# Tuning a minibinder against CcmA

The target is the cell shape determination protein CcmA from Polynucleobacter, or possibly one domain of it: MMFDQKKSTNYHLQFSNEIGTGSQVLGNLEGNGHFRVSGNFIGNITEAKGSKSTLVIDKNGVLKGDIHYTNLIVAGRIDGSITVDEKMEVYPSAVIRGDIRYKILDIHPDAKVDGLLSCAALDKVNSSESEVLELKTNKKSA

The starting design is a minibinder of 67 residues: MRRYRLIIERADDPARFEVPFDSDAADPEVRLNNTRGVVTLPDGRQLPAPLLTAAAALRYRMEREAA

Predicted structure:
Amino acid sequence: MMFDQKKSTNYHLQFSNEIGTGSQVLGNLEGNGHFRVSGNFIGNITEAKGSKSTLVIDKNGVLKGDIHYTNLIVAGRIDGSITVDEKMEVYPSAVIRGDIRYKILDIHPDAKVDGLLSCAALDKVNSSESEVLELKTNKKSA
Amino acid sequence: MRRYRLIIERADDPARFEVPFDSDAADPEVRLNNTRGVVTLPDGRQLPAPLLTAAAALRYRMEREAA
Repeated sequence: MMFDQKKSTNYHLQFSNEIGTGSQVLGNLEGNGHFRVSGNFIGNITEAKGSKSTLVIDKNGVLKGDIHYTNLIVAGRIDGSITVDEKMEVYPSAVIRGDIRYKILDIHPDAKVDGLLSCAALDKVNSSESEVLELKTNKKSA
Repeated sequence: MRRYRLIIERADDPARFEVPFDSDAADPEVRLNNTRGVVTLPDGRQLPAPLLTAAAALRYRMEREAA
């Protein structure tokens, strides 16, 4: 049903920065606030400190490079490594190749994703001492 | 050696798939190729992913089993 969206979805966000359809950018960008990419971007996108916002790769957007943002919505194409500090949502039209580090990752099954997934929420956990790994059991697996 | 659990949940349905695996890594990585419908665990096992039949987004989580 949502397989082919209107050309200009606002995702219930008020964007402070946009790269429009048909535009090309070569270089690195530091985004501040909600940022939308609807054109071609070759390079890396990072988020300004304190921004705590969302990057959107819109349906016609193509990004080749690495991303580090608080939240990410992907409806277009990404080739590169992705680090999302909180939530990443992947729409049915998305195509992603590369590694993804995330806390919350929602992927529509029609999306095409090929990459390594690493859940950041595990890293810092309380594995400070491995805990007494006494796994209680193999009672039921499945 | 640490024990982990890969969890795949439907956003609109509480059904979920859980797959335990062991890894020496503190930050284990799972390979997803959902075009081929395959998830590859750090121990090399490849599992068929039931991802192509879902109508809603799937949430990918990973937990380290508590001691």

At the site, two binder strands pair with target strands through backbone hydrogen bonds. Binder Val30 and Leu32 run beside target Leu117 and Gly115, while binder Leu58 and Tyr60 run beside target Ile107 and Leu105. Nearby, the target offers hydrophobic side chains, including Val113, Leu116 and Leu122, and charged ones, including Arg101, Asp106, Asp114 and Asp123.

Every structure and outcome here is computed, and none has been measured. Each trial alters the parent sequence, meaning the best design so far, and is compared with it. Substitutions are always in the binder.

## 1. Asn33Leu

Binder Asn33 sits in a strand, against target Asp114. What happens when it becomes leucine?

The calculation strongly disfavors the substitution, and no reliable complex emerges. Leucine is similar in size but has no side-chain hydrogen bonding, so it probably makes a poor neighbor for a carboxylate.

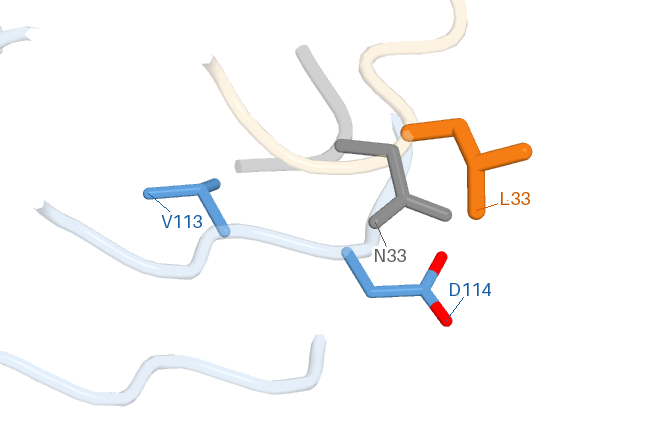
Asn33Leu beside target Val113 and Asp114, with the old side chain in gray, the new one in orange and target residues in blue. Dashes in these pictures mark polar contacts in a single prediction; some don't hold up in repeat predictions, and the text doesn't count them.

## 2. Thr53Ser

Thr53 lies in a binder loop and makes no lasting contact with the target. Does removing its methyl group matter?

The variant ranks about level with the parent sequence, which stays in place. Serine also keeps clear of the target, though binder Tyr60 now meets target Leu105 and binder Met62 meets target Cys119. The methyl group seems dispensable.

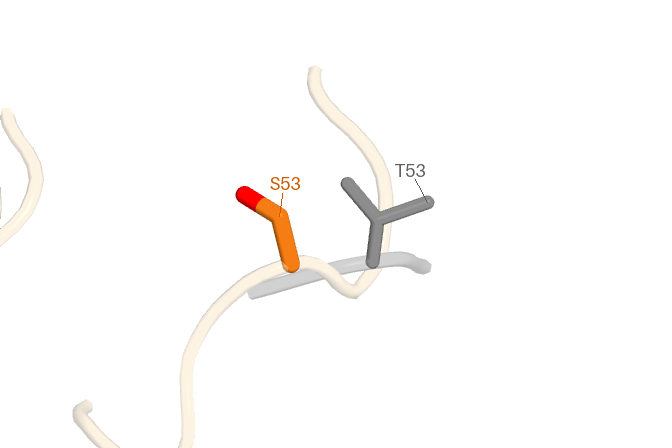
Thr53Ser, with the old binder overlaid on the new pose and no target residue close enough to draw.

## 3. Met1Glu + Asp27Glu + Arg61Glu

In the binder, Met1 is away from the interface and strand residue Arg61 only grazes target Tyr102. Loop residue Asp27 forms a salt bridge with target Arg101 but also presses against the like-charged Asp123. How does glutamate fare at all three positions?

It ranks far lower, and the binder cannot be placed with confidence. The added negative charge may suit this partly acidic site poorly, but no single substitution can be blamed.

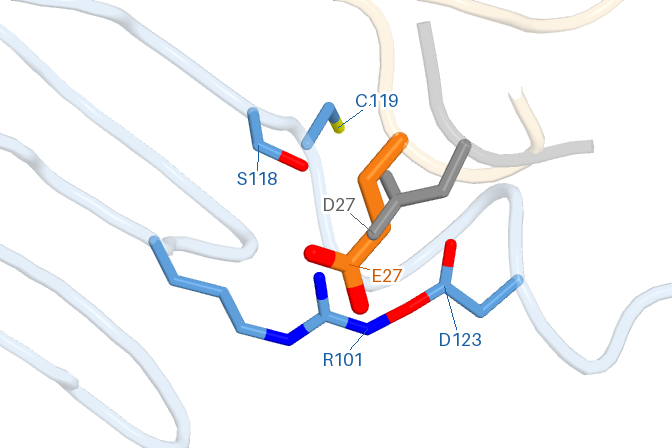
Asp27Glu overlaid on the earlier pose, with target Arg101, Ser118, Cys119 and Asp123.

## 4. Glu29Asp

Glu29, in a binder loop, rests against target Leu116. What does shortening it by one carbon do?

The modelled interaction gets weaker. Asp29 forms a hydrogen bond with target Ser118, and binder Asn34 gains one to the backbone of target Pro109, but the Leu116 contact disappears. A longer side chain may be needed to lie across that leucine.

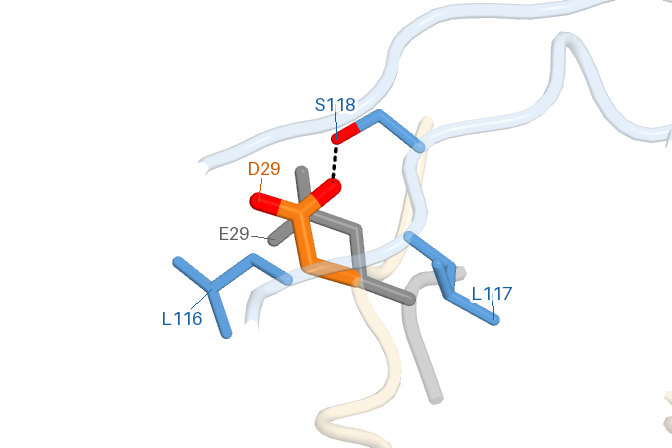
Glu29Asp with target Leu116, Leu117 and Ser118.

## 5. Arg61Gly

Binder Arg61 lies in a pairing strand, with only a glancing touch on target Tyr102. How does the design respond to glycine there?

The calculation is heavily against it and yields no dependable binding arrangement. So faint a contact does not explain the loss. Arginine may instead support the binder's own structure or charge balance.

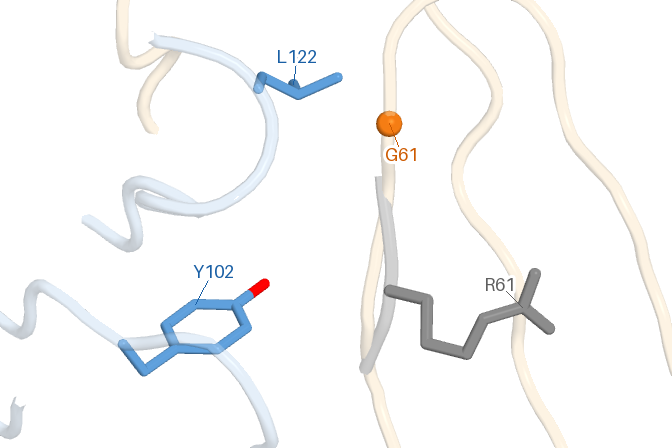
Arg61Gly overlaid on the earlier pose, with target Tyr102 and Leu122.

## 6. Glu29Leu

Binder Glu29 has a hydrophobic partner in target Leu116. What if it becomes a leucine itself?

This is expected to hurt badly, and the complex is no longer confidently predicted. A hydrophobic neighbor is evidently not enough to justify a hydrophobic residue. The position may call for a long side chain with a polar tip.

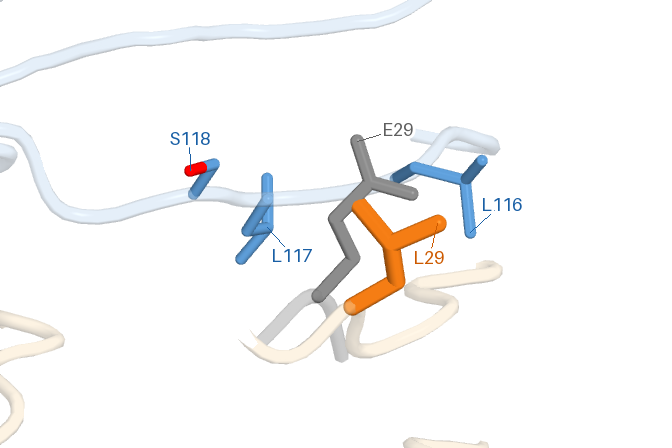
Glu29Leu overlaid on the earlier pose, with target Leu116, Leu117 and Ser118.

## 7. Ala66Leu

Ala66, in the binder's tail, has no regular partner on the target. What does a bulkier residue do here?

The variant ranks lower. Leucine finds no partner either, so the contacts leave the decline unexplained.

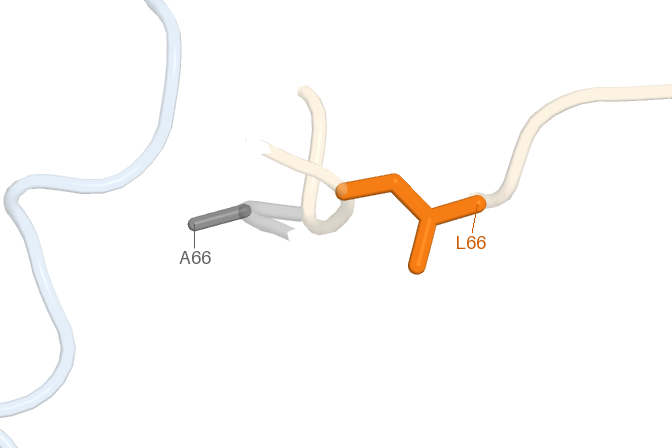
Ala66Leu, with the old binder overlaid on the new pose and no target residue close enough to draw.

## 8. Ala67Lys

Ala67 ends the binder chain and is also free of lasting target contacts. How does a positive side chain fare there?

It is strongly disfavored by the calculation, which fails to settle on a trustworthy complex. Nothing at the interface accounts for this, a reminder that predictions can be sensitive to residues outside it.

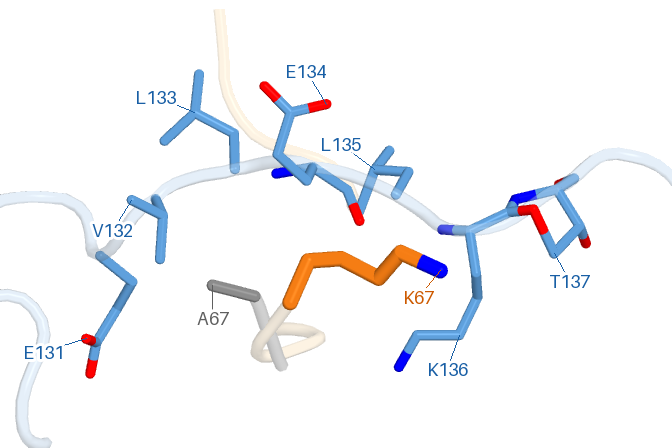
Ala67Lys overlaid on the earlier pose, with the target stretch from Glu131 to Thr137.

## 9. Ala54Val

Ala54, in a binder loop, nestles against target Pro109. What follows from enlarging it to valine?

The design ranks much lower, with no convincing placement on the target. Valine branches right next to the backbone, and may crowd the proline or distort the loop.

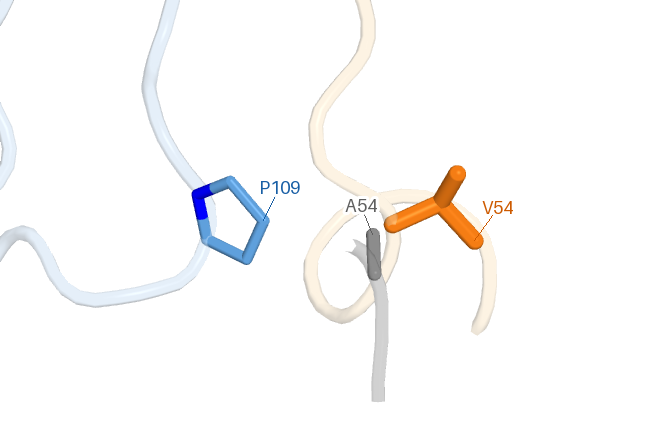
Ala54Val with target Pro109.

## 10. Leu58Arg

Strand residue Leu58 of the binder makes a backbone hydrogen bond with target Ile107. How is arginine received in its place?

The modelled interaction weakens. Arg58 keeps the backbone bond and reaches target Pro109, but the binder shifts. Its Asn34 gains bonds to the backbone of target His108 and Pro109. Its Tyr60 now leans on target Tyr102 instead of hydrogen bonding to it, and loses target Leu117. That disturbance of Tyr60 plausibly outweighs the gains.

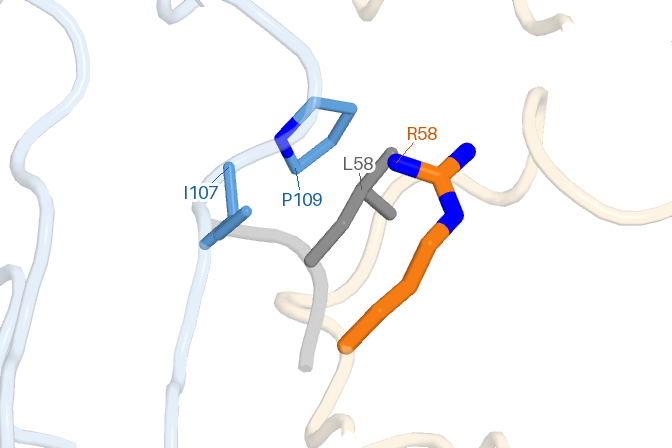
Leu58Arg with target Ile107 and Pro109.

## 11. Asp27Asn + Thr40Ile + Met62Ile

Binder Asp27 pairs with target Arg101 while lying close to target Asp123. Of the two binder strand residues, Thr40 is off the interface and Met62 touches target Leu122. What comes of neutralizing the first and putting isoleucine at the others?

The combination is favored by the calculation and becomes the parent sequence. Asn27 gives up the salt bridge but hydrogen bonds to target Ser118 and Asp123. Ile62 contacts target Cys119 as well as Leu122, while Ile40 stays out of reach. The target's helix is further engaged, with binder Ala26 and Arg64 bonding to its Asn126, and Arg64 forming a salt bridge with its Glu129. Relief of charge repulsion is a plausible contributor, though the credit belongs to the set.

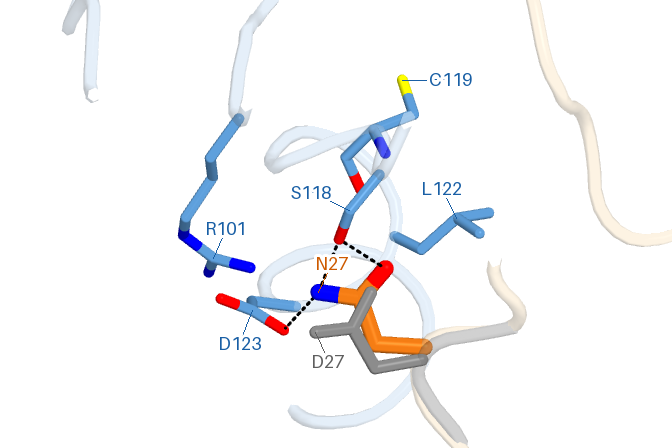
Asp27Asn with target Arg101, Ser118, Cys119, Leu122 and Asp123.

## 12. Arg31Gly + Ala57His + Arg64Leu

Binder Arg31 forms a salt bridge with target Asp114 and lies along Leu116. Binder loop residue Ala57 touches target Phe3 and Asp106, and binder Arg64 engages target Val125, Asn126 and Glu129. What is the net effect of replacing all three?

The modelled interaction is essentially unchanged, so the parent sequence is kept. Gly31 and Leu64 only skim the target, and binder Asn27 loses target Ser118. His57, however, bonds to the backbone of target Val90 and contacts Asp106, Ile107 and His108. Gains may offset losses, or these arginines may matter less than their contacts suggest.

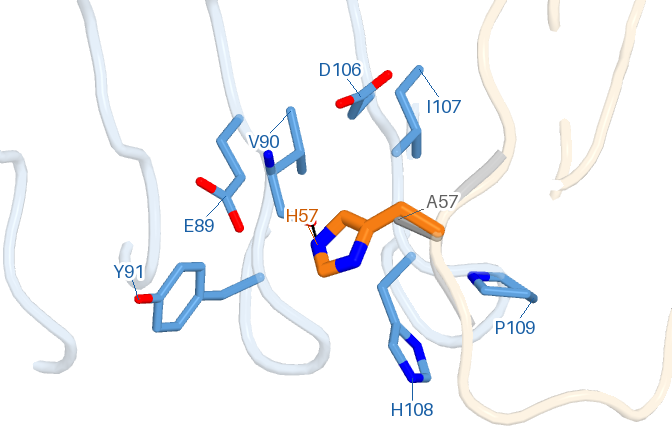
Ala57His with target Val90, Asp106, Ile107, His108 and their neighbors.

## 13. Glu29Arg

Binder Glu29 still rests on target Leu116. What does reversing its charge do?

The modelled interaction gets stronger, and Arg29 is carried forward. It preserves the Leu116 contact and forms a salt bridge with target Asp99, while binder Asn27 gains a bond to the backbone of target Cys119. Arginine seems to supply both the length that aspartate lacks and the charged tip that leucine lacks, with a sign that complements Asp99.

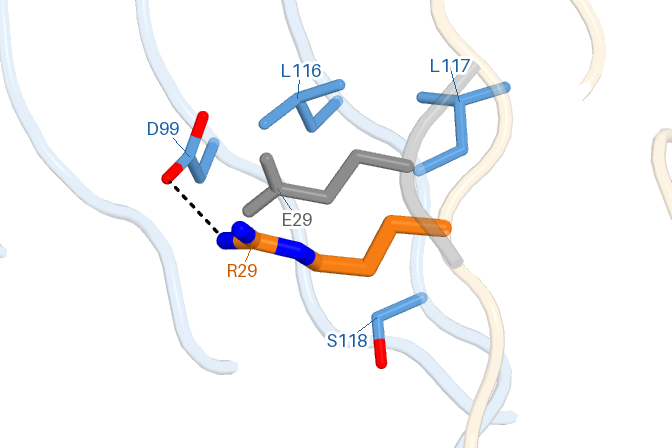
Glu29Arg with target Asp99, Leu116, Leu117 and Ser118.

## 14. Tyr4Glu + Ala57Val + Ile62Ala

Binder strand residues Tyr4 and Ile62 both contact target Leu122, and Tyr4 also hydrogen bonds to target Asn126. Binder Ala57 touches target Asp106. How do these three substitutions fare together?

They rank far below the parent sequence, leaving no credible complex. Stripping hydrophobic cover from Leu122 is a likely cause, though valine could also crowd its loop and the effects cannot be separated.

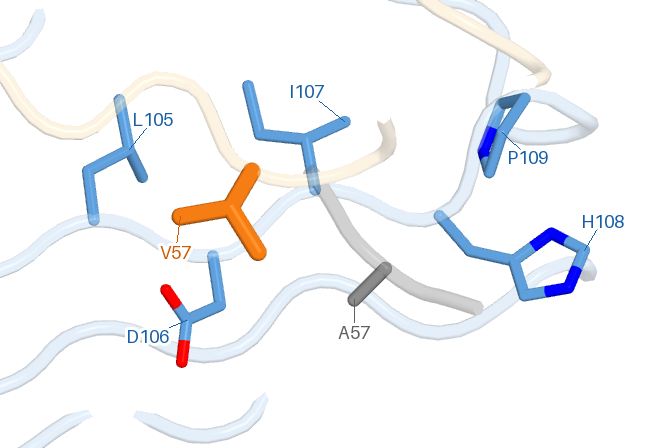
Ala57Val overlaid on the earlier pose, with target Leu105 through Pro109.

## 15. Arg59Leu

Binder strand residue Arg59 lies against target Ile104 and forms a salt bridge with Asp106, but is also near the positive Lys87. What happens with an uncharged leucine?

The substitution is expected to hurt greatly, and the predicted placement becomes unreliable. Leucine cannot pair with Asp106, and that attraction probably matters more than any repulsion from Lys87.

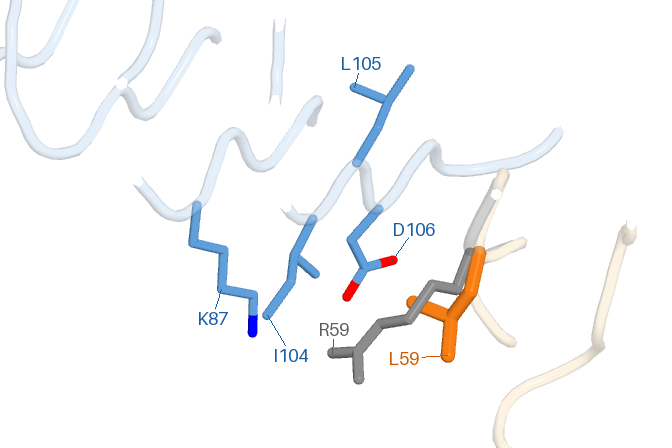
Arg59Leu with target Lys87, Ile104, Leu105 and Asp106.

## 16. Leu51Phe

Leu51 sits in a binder loop without any persistent target contact. Does an aromatic ring make a difference?

The variant ranks far higher and becomes the parent sequence. Phe51 only brushes target Pro109, and binder Asn34 picks up a hydrogen bond to the backbone of target Val113. These modest changes hardly explain so large a gain. The ring may steady the binder's own loop.

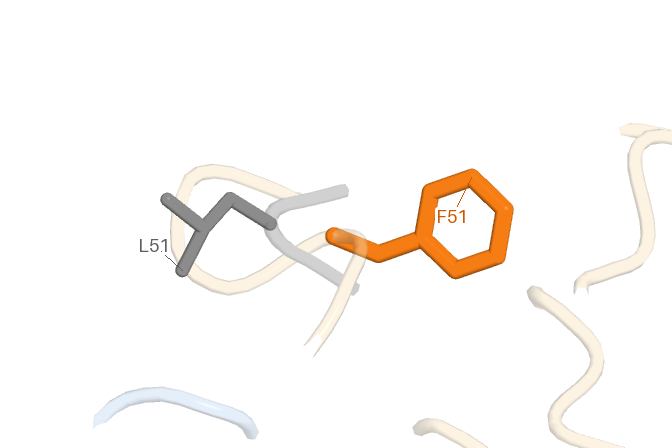
Leu51Phe, with no target residue close enough to draw.

## 17. Arg29Leu + Ala55His + Ala57Ser

Binder Arg29 pairs with target Asp99 and lies over Leu116 and Ser118. In another binder loop, Ala55 bonds through its backbone to target His108, and Ala57 lightly touches target Asp106 through Pro109. Where do these substitutions leave the design?

The calculation disfavors them. Leu29 retains Leu116 and Ser118 but loses the salt bridge, and binder Asn27 lets go of target Cys119. His55 merely grazes His108, while Ser57 settles against Asp106. The result agrees with leucine's earlier showing at position 29, although the lost bond at position 55 may contribute.

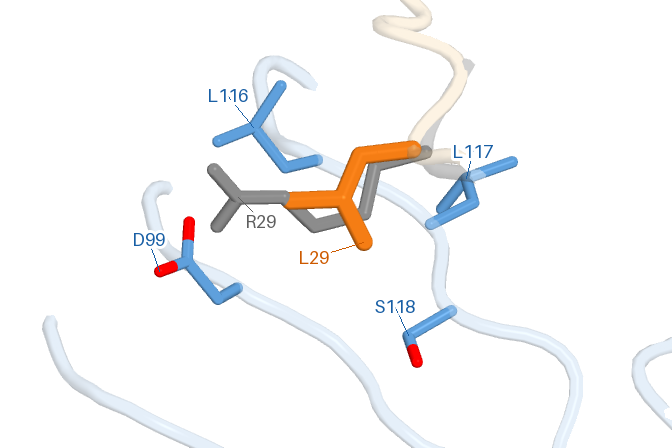
Arg29Leu with target Asp99, Leu116, Leu117 and Ser118.

## 18. Arg61Val

Binder Arg61 continues to touch target Tyr102 only faintly. How does valine, a good strand former, do here?

It ranks much lower, and the model offers no assured complex. Since both glycine and valine fare poorly, strand flexibility alone is an unlikely explanation. Arginine's length or charge may matter in a way the contacts do not reveal.

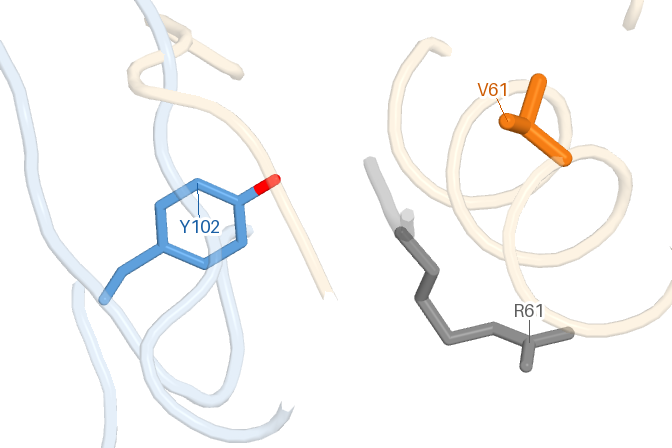
Arg61Val overlaid on the earlier pose, with target Tyr102.

## 19. Val30Gln

Binder Val30 pairs through its backbone with target Leu117. What does a longer, polar side chain do in this strand?

The modelled interaction gets much weaker. Gln30 keeps the backbone bond, but binder Arg2, Tyr4 and Arg64 lose contacts with target Glu129, Asn126 and Val125, respectively. Valine's compact hydrophobic shape may help seat the binder so that it can reach the target's helix.

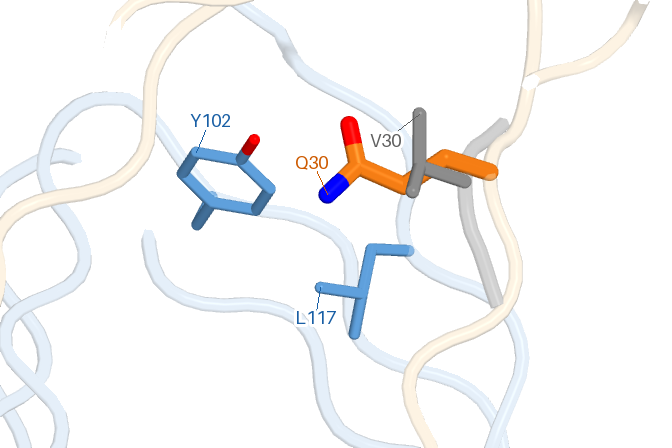
Val30Gln with target Tyr102 and Leu117.

## What this target wants from a binder

The best design comes from trial 16 and carries Asp27Asn + Glu29Arg + Thr40Ile + Leu51Phe + Met62Ile. It ranks far above the starting design, with a confidently predicted interface.

Its sequence is: MRRYRLIIERADDPARFEVPFDSDAANPRVRLNNTRGVVILPDGRQLPAPFLTAAAALRYRIEREAA

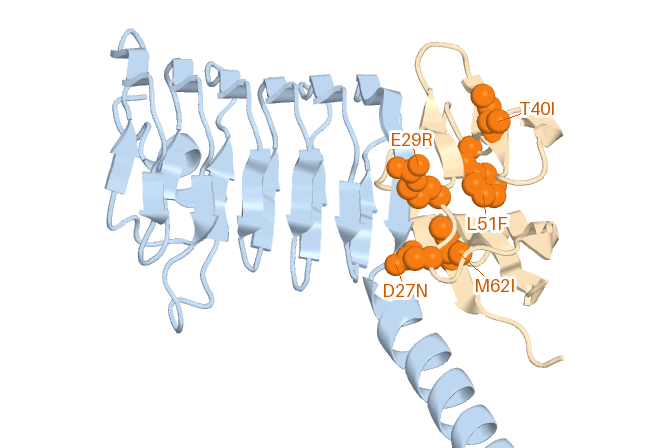
The whole final complex, with the target in pale blue, the binder in pale orange and side chains that differ from the start as orange spheres.

The predictions favor a binder that pairs with both target strands, through positions 30 and 32 on one side and 58 and 60 on the other. Hydrophobic side chains accompany that pairing: Val30 and Leu58 both outrank the polar replacements tried, and Leu32 and Tyr60 cover target Leu117. Binder Tyr4 and Ile62 cover Leu122 on the target's helix.

Around this core, the calculation prefers polar partners for the target's acids: arginine at 29 for Asp99, arginine at 59 for Asp106 and asparagine at 33 for Asp114. A neutral Asn27 beside target Asp123 also looks suitable, though it is tested only in combination. Alanine at 54 is preferred to valine, while Phe51 and Arg61 are favored despite scant contact with the target.

The predictions argue against replacing those polar partners with leucine, shortening residue 29 and uncovering target Leu122. They also caution against treating Arg61 or the binder's tail as free to vary just because they make little or no contact.